Biochemist: Which surface of the target does this antibody Fv cover?

Structural biologist: A mostly helical patch and neighbouring loops on a YdhG-like domain-containing protein from Chloroflexota. All structures and binding effects here are computed; nothing has been made or measured.

Biochemist: The target sequence is MNIDKFLENFSPKIQSLSNEVRRLILTTLPKAVEEIDISSNLIGYGITPGLKGTVFTLMPTKNHVTIGFYKGTELEDPHKLLTGTGKVHRHVKVKNIEQLSSFALINLVEEAVGAIKLRVECSMEK

The starting design is VH: EVQLVQSGAEVKKPGESLKISCKGSGYDLYFKFIGWVRQMPGKGLEWMGVIYLRNSDTRYSPSFQGQVTISADKSISTAYLQWSSLKASDTAMYYCARAARDDPSSSFVLVMDVWGKGTTVTVSS VL: QSVLTQPPSASGTPGQRVTISCSGSSSNIGSNSVYWYQQLPGTAPKLFIYRNDMASSGVPDRFSGSKSGTSASLAISGLRSEDEADYYCAAWDDSSGSQVFGTGTKVTVL

Backbone model:
């Protein structure tokens, strides 16, 4: 299954918004591996193949697109955008394109990329 | 780590045209705004206008409307500031700045968080 | 044409508190967030304060912003020689549909 096929069952609004979120993720992490997880109904984005290398997830829903942040519990979040109750992951719900141009979301996405680079550097050193 | 790279210093004569650039280095500006700010020698900051790279939606300060053209090429994450006919009074430092919405509901209330180093433009006969 | 008014200069000795006022109107500071920029000599401006009172990344906590009515203030506590710079307030102005900068304040450390 490819990305266009994965998205085709969502409304035109959600398909469009998903592709805009895909652009944000892929331009922020240009060498990302893009993998569909059918059982979780989401797309994973990471620096290596597989879920263990995941940095972001993209989950379309009926009314919004959710950006997942791997180890979002460890991110600086001064604008309190992150939601969720899990031990490792956090999320942001994107309801409109204007959120992708907001100061708070831009900084959060940049923080997440910075965090993964630090984790990779530490693991290579040891 | 986001950097804005501005084109080099310019020395021009009155009546000449000029187009200066501002490019995002290592970062796509598609969802970002680029604002332009003039600083005349020894003077303060003047907001000239802004462009949203995604759709080229553009806003000018009333003082600069019709005096300059702001444009962009989103495929290369680059914004431009252009004069069709320079005046000696255009001698200044010109900064670009990456900007983002202060709040998702705002249209052009923007936070200018990353600044280029500036382009010096000198216009003299 | 709207401009936010700042004192042209302010000074203090190391360790002192310096405040910079920024006076606007109901169409700008009265309705919209205030930002503060530091410009060190020969360099580009840097965002220091946004949304009236929030420090930008890497800005020391001795810098603080506030807003009341149509005026805003930047305070520098524990003044240091590296704080010697020009400081500009800024806000969106609803009446002109543009961002406006303050006239700028040169801070001198004596």
């Amino acid at each position: 299954m490819n990305i266009d096929k994965f998205l085709e069952n969502f409304s035109p609004k959600i398909q469009s918004l998903s592709n805009e979120v895909r652009r944000l993720i892929l331009t922020t992490l240009p060498k990302a591996v893009e993998e569909i997880d059918i059982s979780s109904n989401l797309i994973g984005y990471g620096i290596t193949p597989g879920l263990k290398g995941t940095v972001f997830t993209l989950m379309p829903t009926k009314n919004h697109v959710t950006i997942g942040f791997y180890k979002g519990t460890e991110l600086e979040d001064p604008h309190k955008l992150l939601t969720g109750t899990g031990k490792v992951h956090r999320h942001v719900k994107v309801k409109n394109i204007e959120q992708l141009s907001s100061f708070a979301l831009i900084n959060l996405v940049e923080e997440a990329v910075g965090a993964i680079k630090l984790r990779v550097e530490c693991s290579m050193e040891k | 780590e986001v950097q804005l790279v501005q084109s080099g210093a310019e020395v021009k004569k009155p009546g000449e045209s000029l187009k200066i650039s501002c490019k995002g280095s290592g970062y796509d500006l598609y969802f970002k705004f680029i604002g332009w700010v003039r600083q005349m020698p020894g003077k303060g900051l003047e907001w000239m206008g802004v462009i949203y790279l995604r759709n080229s939606d553009t806003r000018y300060s009333p003082s600069f409307q019709g005096q300059v053209t702001i444009s962009a090429d989103k495929s290369i994450s680059t914004a431009y500031l252009q004069w069709s006919s320079l005046k000696a009074s255009d001698t200044a430092m010109y900064y670009c700045a990456r900007a983002a919405r202060d709040d998702p509901s705002s249209s052009f209330v923007l936070v200018m968080d990353v600044w280029g180093k500036g382009t010096t433009v000198t216009v003299s006969s | 044409q709207s401009v936010l008014t700042q004192p042209p200069s302010a000074s203090g000795t190391p360790g002192q508190r310096v405040t910079i006022s920024c006076s606007g109107s109901s169409s700008n500071i009265g309705s919209n967030s205030v930002y503060w920029y530091q410009q060190l000599p020969g360099t580009a401006p840097k965002l220091f304060i946004y949304r009236n009172d929030m420090a930008s990344s890497g800005v020391p906590d001795r810098f603080s912003g506030s807003k009341s009515g149509t005026s805003a203030s930047l305070a520098i506590s524990g003044l240091r020689s590296e704080d010697e710079a020009d400081y500009y307030c800024a806000a969106w102005d609803d009446s002109s549909g543009s961002q406006v900068f303050g006239t700028g304040t040169k801070v001198t450390v004596l």

Numbering runs sequentially along each chain. Binder residues are marked heavy or light, and unmarked ones are the target's. The best design so far is our template.

Is a candidate with heavy alanine 100 to glycine and serine 107 to proline a poorer binder than the start?

Structural biologist: Yes, it is predicted to be poorer. Heavy Ala100 rests against target Phe103, which glycine only grazes, and heavy Tyr27 loses its hydrogen bond to Glu110. Heavy 107 makes no lasting contact either way. Neither substitution can be blamed alone.

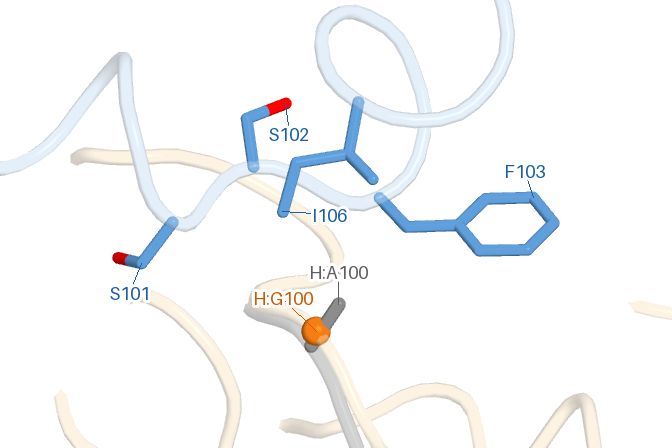
Heavy alanine 100 to glycine near target Ser101 and Phe103, with the old side chain gray, the new orange and the target blue. Each close-up shows one of several predicted models, with close polar atoms joined by dashes; the text goes by what most predictions agree on, which may be fewer bonds.

Biochemist: Do heavy tyrosine 30 to glutamine, heavy tyrosine 52 to arginine and light tyrosine 50 to isoleucine loosen the hold?

Structural biologist: Yes, the predicted hold is greatly reduced, with no reliable placement on the target. The tyrosines lie, in that order, against Arg23, Ser101, and both His79 and Phe103. Removing three broad rings together may cost too much surface.

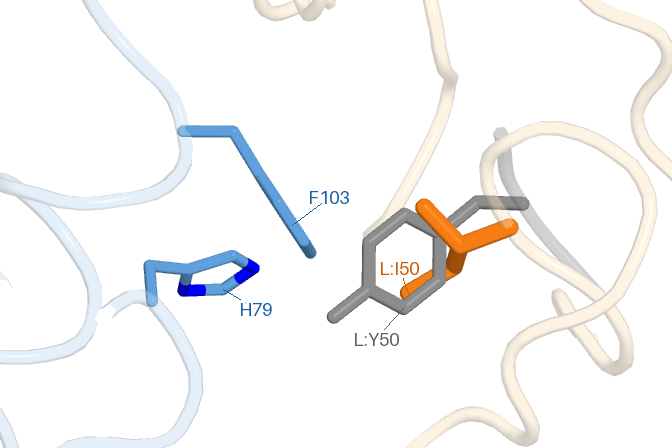
Light tyrosine 50 to isoleucine, overlaid on the template's pose, beside target His79 and Phe103.

Biochemist: Do heavy lysine 32 to leucine, alanine 100 to glycine and proline 104 to valine compromise binding?

Structural biologist: No, they are a predicted improvement and become the template. Heavy Leu32 keeps the lysine's contact with Ile106 and adds Ser101, plausibly suiting a greasy neighbour better than a charge does. Heavy Val104 gives up proline's contacts with Gln99 and Ser102, while heavy Asp103 gains a hydrogen bond to Ser102. Glycine at heavy 100 is evidently acceptable in this company.

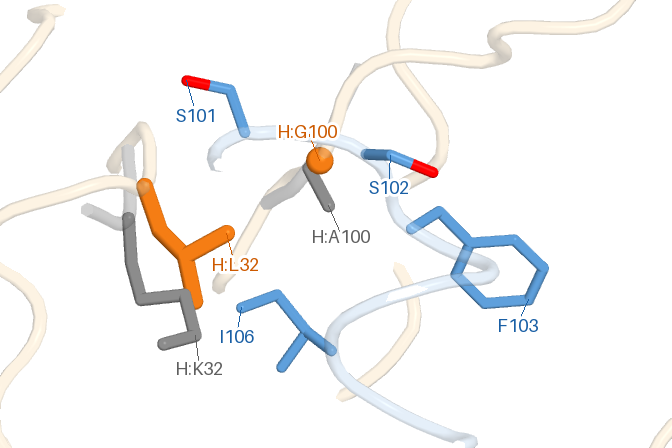
Heavy lysine 32 to leucine and alanine 100 to glycine near target Phe103 and Ile106.

Biochemist: Do heavy aspartate 28 to serine, tyrosine 30 to glutamate and leucine 32 to asparagine make a poorer binder?

Structural biologist: Yes, poorer in the prediction. The salt bridge to target Arg23 moves from heavy 28 to heavy 30, at the expense of the tyrosine's packing. Polar heavy Asn32 also scarcely reaches Ile106, so the new bridge apparently cannot cover the losses.

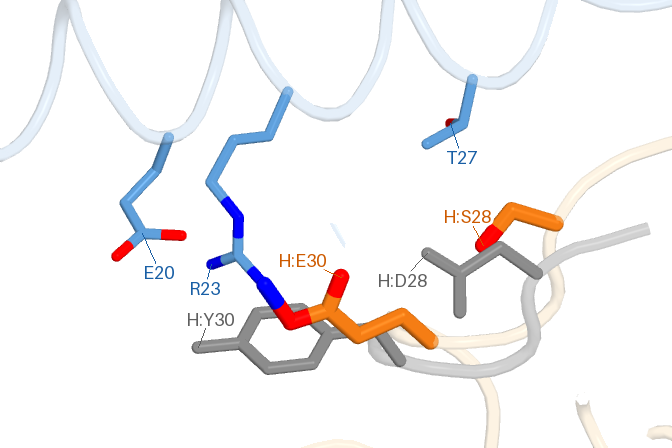
Heavy aspartate 28 to serine and tyrosine 30 to glutamate near target Arg23 and Thr27.

Biochemist: Is the hold reduced by heavy tyrosine 27 to phenylalanine, leucine 32 to glycine and tyrosine 52 to histidine?

Structural biologist: Yes, it is modelled as weaker. Heavy His52 preserves the hydrogen bond to Ser101, but heavy Phe27 retreats from Glu110 and heavy Gly32 has no side chain to offer Ile106. Heavy Arg54 also loses its salt bridge with Glu20.

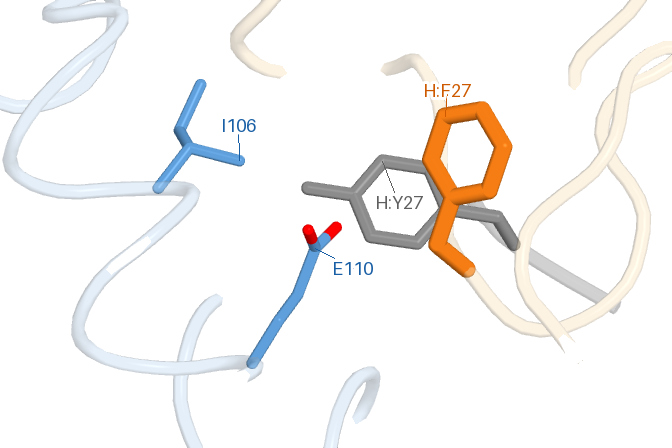
Heavy tyrosine 27 to phenylalanine near target Ile106 and Glu110.

Biochemist: Does binding suffer with heavy phenylalanine 33 to tryptophan and arginine 98 to lysine?

Structural biologist: Yes, it is predicted to suffer. Heavy Lys98 keeps the charge but misses arginine's salt bridge with Glu110, perhaps through shorter reach. The larger ring at heavy 33 still only brushes Ser101, and hydrogen bonds to that serine from heavy Phe31 and Tyr52 disappear.

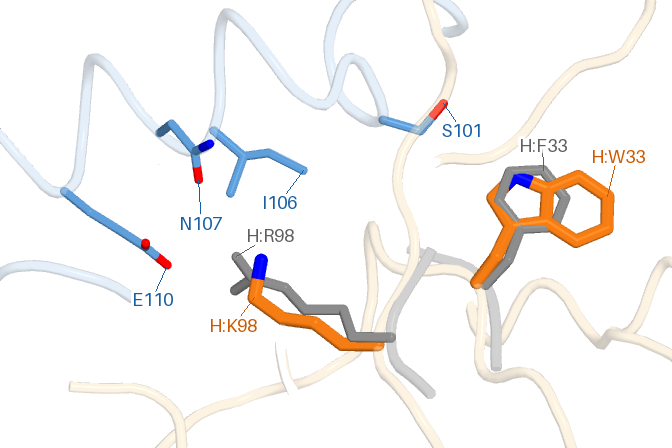
Heavy phenylalanine 33 to tryptophan and arginine 98 to lysine near target Ser101 and Glu110.

Biochemist: Is a candidate with heavy arginine 101 to tryptophan, valine 104 to glycine and valine 111 to isoleucine poorer than the template?

Structural biologist: Yes, a poorer predicted binder. Heavy 101 keeps its backbone hydrogen bonds to Ser101 and Phe103, its packing shifting from Ser101 to Ser102. Heavy 111 still meets Phe103, and heavy 104 stays clear. These contacts hardly explain the decline.

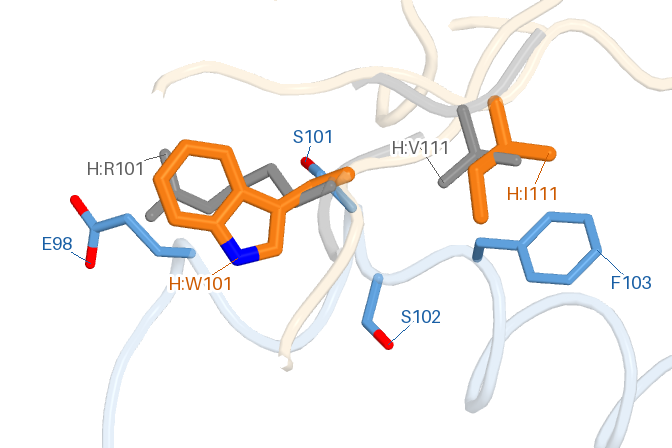
Heavy arginine 101 to tryptophan and valine 111 to isoleucine near target Ser101, Ser102 and Phe103.

Biochemist: Do heavy aspartate 28 to asparagine, heavy glycine 100 to tryptophan and light tyrosine 50 to histidine reduce the hold?

Structural biologist: Yes, the computed hold is reduced, although heavy Trp100 now presses against Ser102, Phe103 and Ile106. Neutral heavy Asn28 forfeits the salt bridge with Arg23, and light His50 lacks tyrosine's hydrogen bond to His79. Those losses may outweigh the added packing.

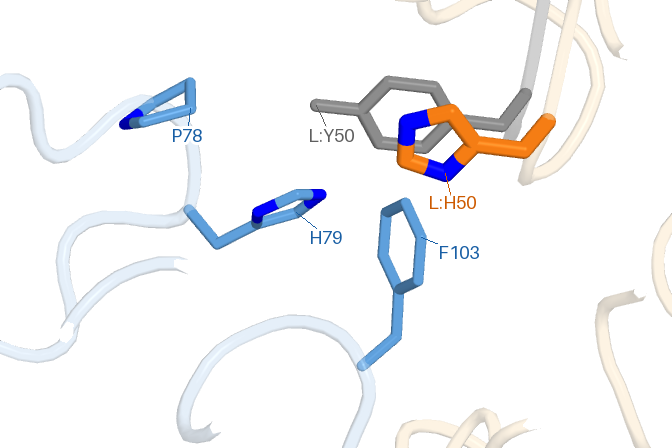
Light tyrosine 50 to histidine near target His79 and Phe103.

Biochemist: Do heavy asparagine 55 to aspartate, heavy serine 106 to lysine and light methionine 54 to tryptophan compromise binding?

Structural biologist: No, predicted binding improves, and this becomes the template. Light Trp54 settles against Pro78, which methionine hardly reaches; aromatic rings often stack well on proline. Neither heavy substitution makes steady contact, so tryptophan is the likeliest contributor, though unproven. Heavy Leu32 and Arg98 also gain Phe103, while light Tyr50 loses it and its bond to His79.

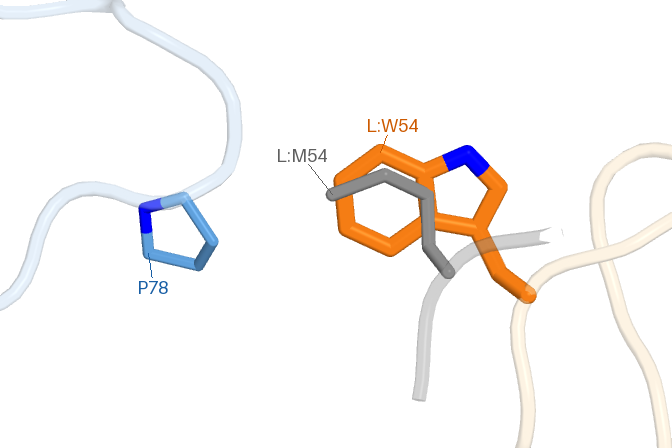
Light methionine 54 to tryptophan beside target Pro78.

Biochemist: Do heavy arginine 101 to isoleucine and light serine 33 to asparagine give a poorer binder?

Structural biologist: No, a better one by prediction, and the new template. Heavy Ile101 retains both backbone bonds and the packing on Glu98 and Ser101, so the charge seems dispensable. Light 33 stays off the target. The gains appear elsewhere: heavy Asp28 hydrogen-bonds to Thr27, heavy Tyr30 meets Glu20, and heavy Val104 reaches Gln99.

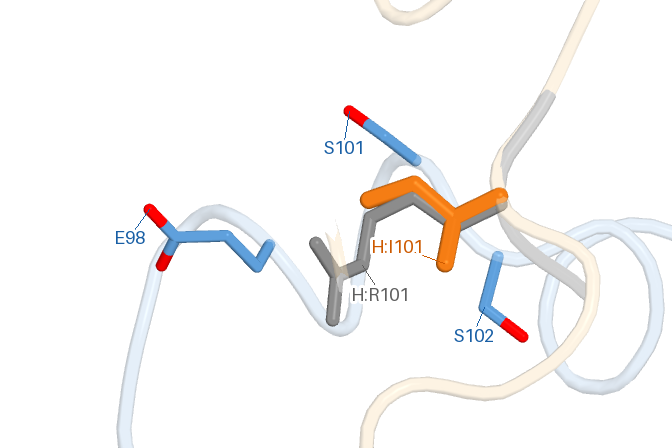
Heavy arginine 101 to isoleucine near target Glu98 and Ser101.

Biochemist: Do heavy phenylalanine 31 to lysine, glycine 100 to leucine and aspartate 113 to tyrosine weaken the hold?

Structural biologist: Yes, the predicted hold falls sharply, and no trustworthy pose emerges. Heavy Phe31 sits among Glu20, Arg23, Leu24, Ile97 and Leu100, whose hydrophobic portion would probably resist a lysine. The other substitutions add bulk beside Phe103 and could share the blame.

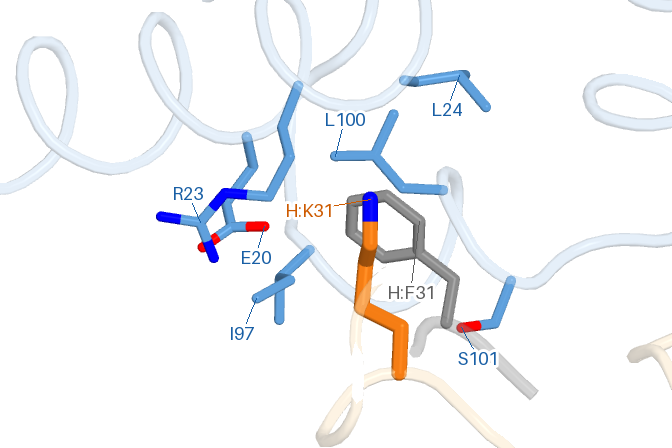
Heavy phenylalanine 31 to lysine among target Leu24, Ile97 and Leu100.

Biochemist: Is binding compromised by heavy tyrosine 52 to phenylalanine, arginine 54 to leucine and aspartate 113 to asparagine?

Structural biologist: Yes, severely in the prediction, which again leaves the pose uncertain. In the template, heavy Tyr52 hydrogen-bonds to Ser101, heavy Arg54 pairs with Glu20 and lies on Ile97, and heavy Asp113 touches Phe103. Stripping out the hydroxyl and positive charge plausibly removes two polar anchors.

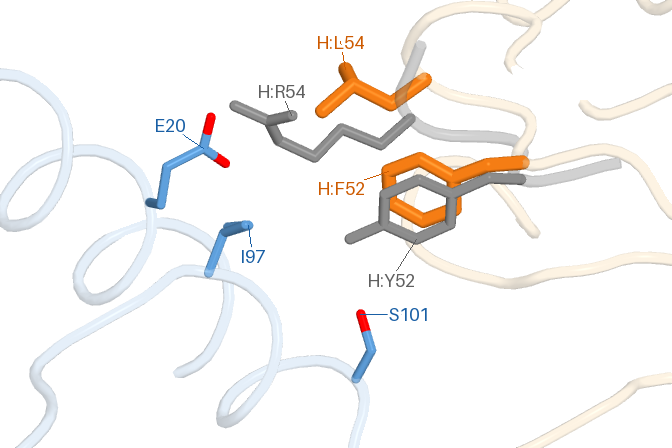
Heavy tyrosine 52 to phenylalanine and arginine 54 to leucine, overlaid on the template's pose, near target Glu20, Ile97 and Ser101.

Biochemist: Is a candidate with heavy valine 111 to leucine and light tryptophan 54 to tyrosine a poorer binder?

Structural biologist: Yes, it is expected to be poorer. Heavy Leu111 still touches Phe103, but light Tyr54 covers only His79, where tryptophan spans Pro78 too. The larger ring seems to suit that loop. Heavy Ser107 also loses contact with Glu98.

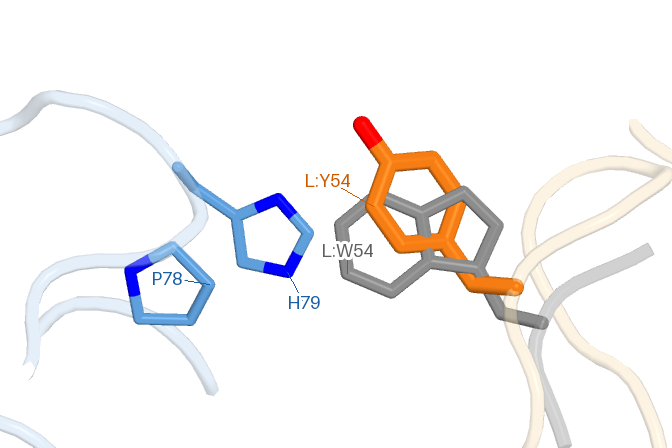
Light tryptophan 54 to tyrosine beside target Pro78 and His79.

Biochemist: Do heavy glycine 100 to valine, lysine 106 to serine and valine 111 to isoleucine reduce the hold?

Structural biologist: Yes, the modelled hold is reduced. Heavy Val100 and Ile111 both lie against Phe103, heavy 106 remains out of contact, and heavy Arg98 regains its bridge to Glu110. But heavy Leu32 loses Phe103, heavy Asp28 its bond to Thr27, and heavy Tyr30 its packing on Glu20. Extra bulk may nudge that loop aside.

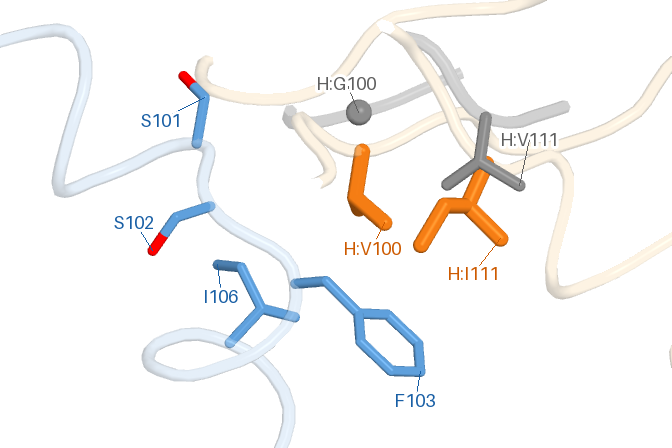
Heavy glycine 100 to valine and valine 111 to isoleucine near target Phe103.

Biochemist: Do heavy tyrosine 27 to histidine and phenylalanine 31 to methionine compromise binding?

Structural biologist: Yes, the predicted loss is large. Heavy His27 gains a hydrogen bond to Glu110, but heavy Met31, while keeping Ile97 and Leu100, lets go of Glu20, Arg23 and Leu24. Heavy Tyr30 loses Glu20 too. Hydrophobicity alone seems insufficient at heavy 31.

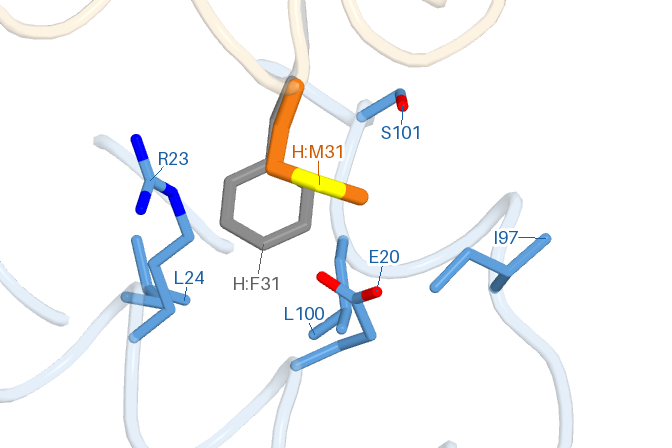
Heavy phenylalanine 31 to methionine among target Arg23, Leu24, Ile97 and Leu100.

Biochemist: Do heavy tyrosine 30 to arginine, heavy phenylalanine 31 to isoleucine and light arginine 51 to threonine make a poorer binder?

Structural biologist: Yes, far poorer by prediction. Heavy Ile31 drops the same contacts as methionine. Heavy Arg30 forms a salt bridge with Glu20 but sits near the like charge of Arg23, and heavy Asp28 leaves Thr27 and nears the negative Glu20. Light Thr51 preserves the hydrogen bond to His79, so suspicion falls on the heavy substitutions.

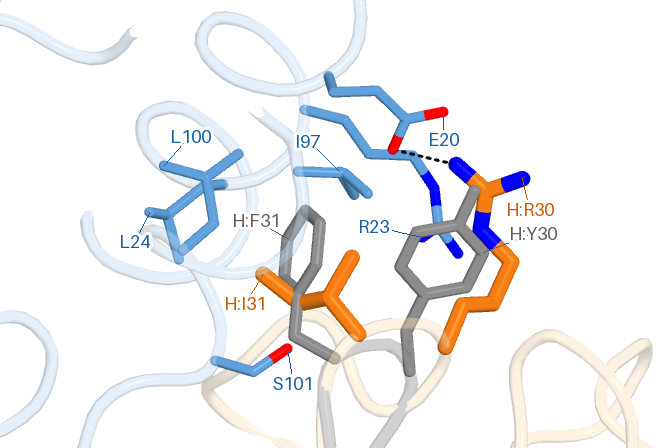
Heavy tyrosine 30 to arginine and phenylalanine 31 to isoleucine near target Glu20, Arg23 and Leu24.

Biochemist: Is the hold reduced by heavy tyrosine 27 to tryptophan, phenylalanine 31 to leucine and phenylalanine 33 to arginine?

Structural biologist: Yes, the computed hold is much weaker. Heavy Leu31 keeps Leu24 and Leu100 but misses Glu20, Arg23 and Ile97, suggesting that it too cannot span the site. Heavy 27 and 33 only skim the target before and after.

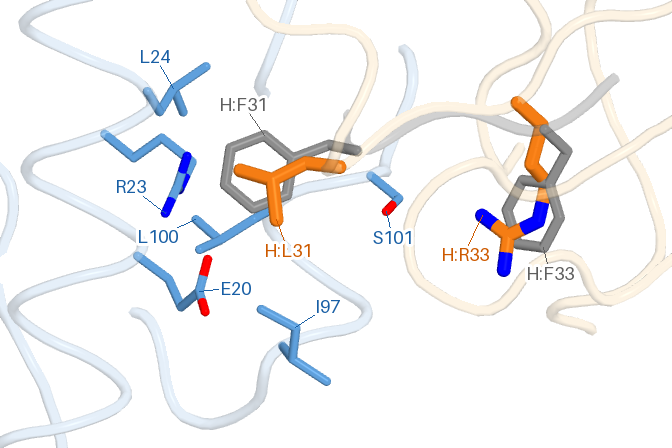
Heavy phenylalanine 31 to leucine and phenylalanine 33 to arginine near target Leu24, Ile97, Leu100 and Ser101.

Biochemist: Which design comes out best overall?

Structural biologist: The one carrying heavy Leu32, Asp55, Gly100, Ile101, Val104 and Lys106 with light Asn33 and Trp54. Its predicted binding is far better than the start's, with a confidently modelled interface.

Its sequence is VH: EVQLVQSGAEVKKPGESLKISCKGSGYDLYFLFIGWVRQMPGKGLEWMGVIYLRDSDTRYSPSFQGQVTISADKSISTAYLQWSSLKASDTAMYYCARAGIDDVSKSFVLVMDVWGKGTTVTVSS VL: QSVLTQPPSASGTPGQRVTISCSGSSSNIGSNNVYWYQQLPGTAPKLFIYRNDWASSGVPDRFSGSKSGTSASLAISGLRSEDEADYYCAAWDDSSGSQVFGTGTKVTVL

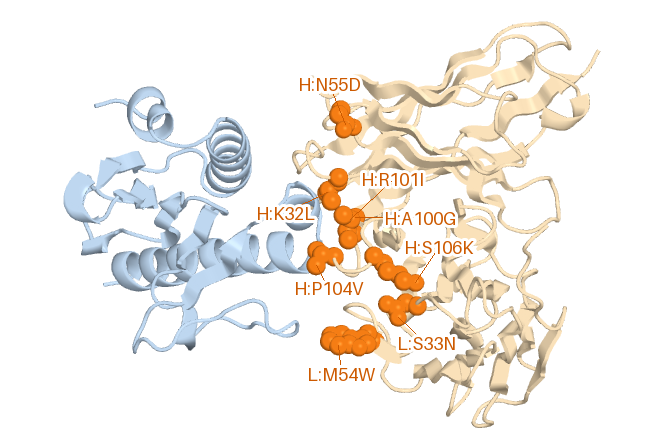
The whole final complex, with the target pale blue, the binder pale orange and side chains that differ from the start as orange spheres.

Biochemist: So what does this target want from a binder?

Structural biologist: The predictions favor phenylalanine at heavy 31, spanning the site from Arg23 and Leu24 to Ile97 and Leu100. Every candidate replacing it fares far worse, though always alongside other substitutions. Around it they favor heavy Asp28 opposite Arg23, heavy Arg54 opposite Glu20, and tyrosines at heavy 30 and 52 for Glu20 and Ser101.

Target Phe103 and Ile106 appear to suit leucine at heavy 32, with small neighbours at heavy 100 and 111. Heavy 101 pairs through its backbone and needs no charge, while tryptophan at light 54 covers Pro78 and His79.

The predictions argue against adding bulk beside Phe103, making heavy 32 tiny or polar, neutralizing heavy 28 or 54, and trading broad aromatic packing for one new salt bridge or hydrogen bond.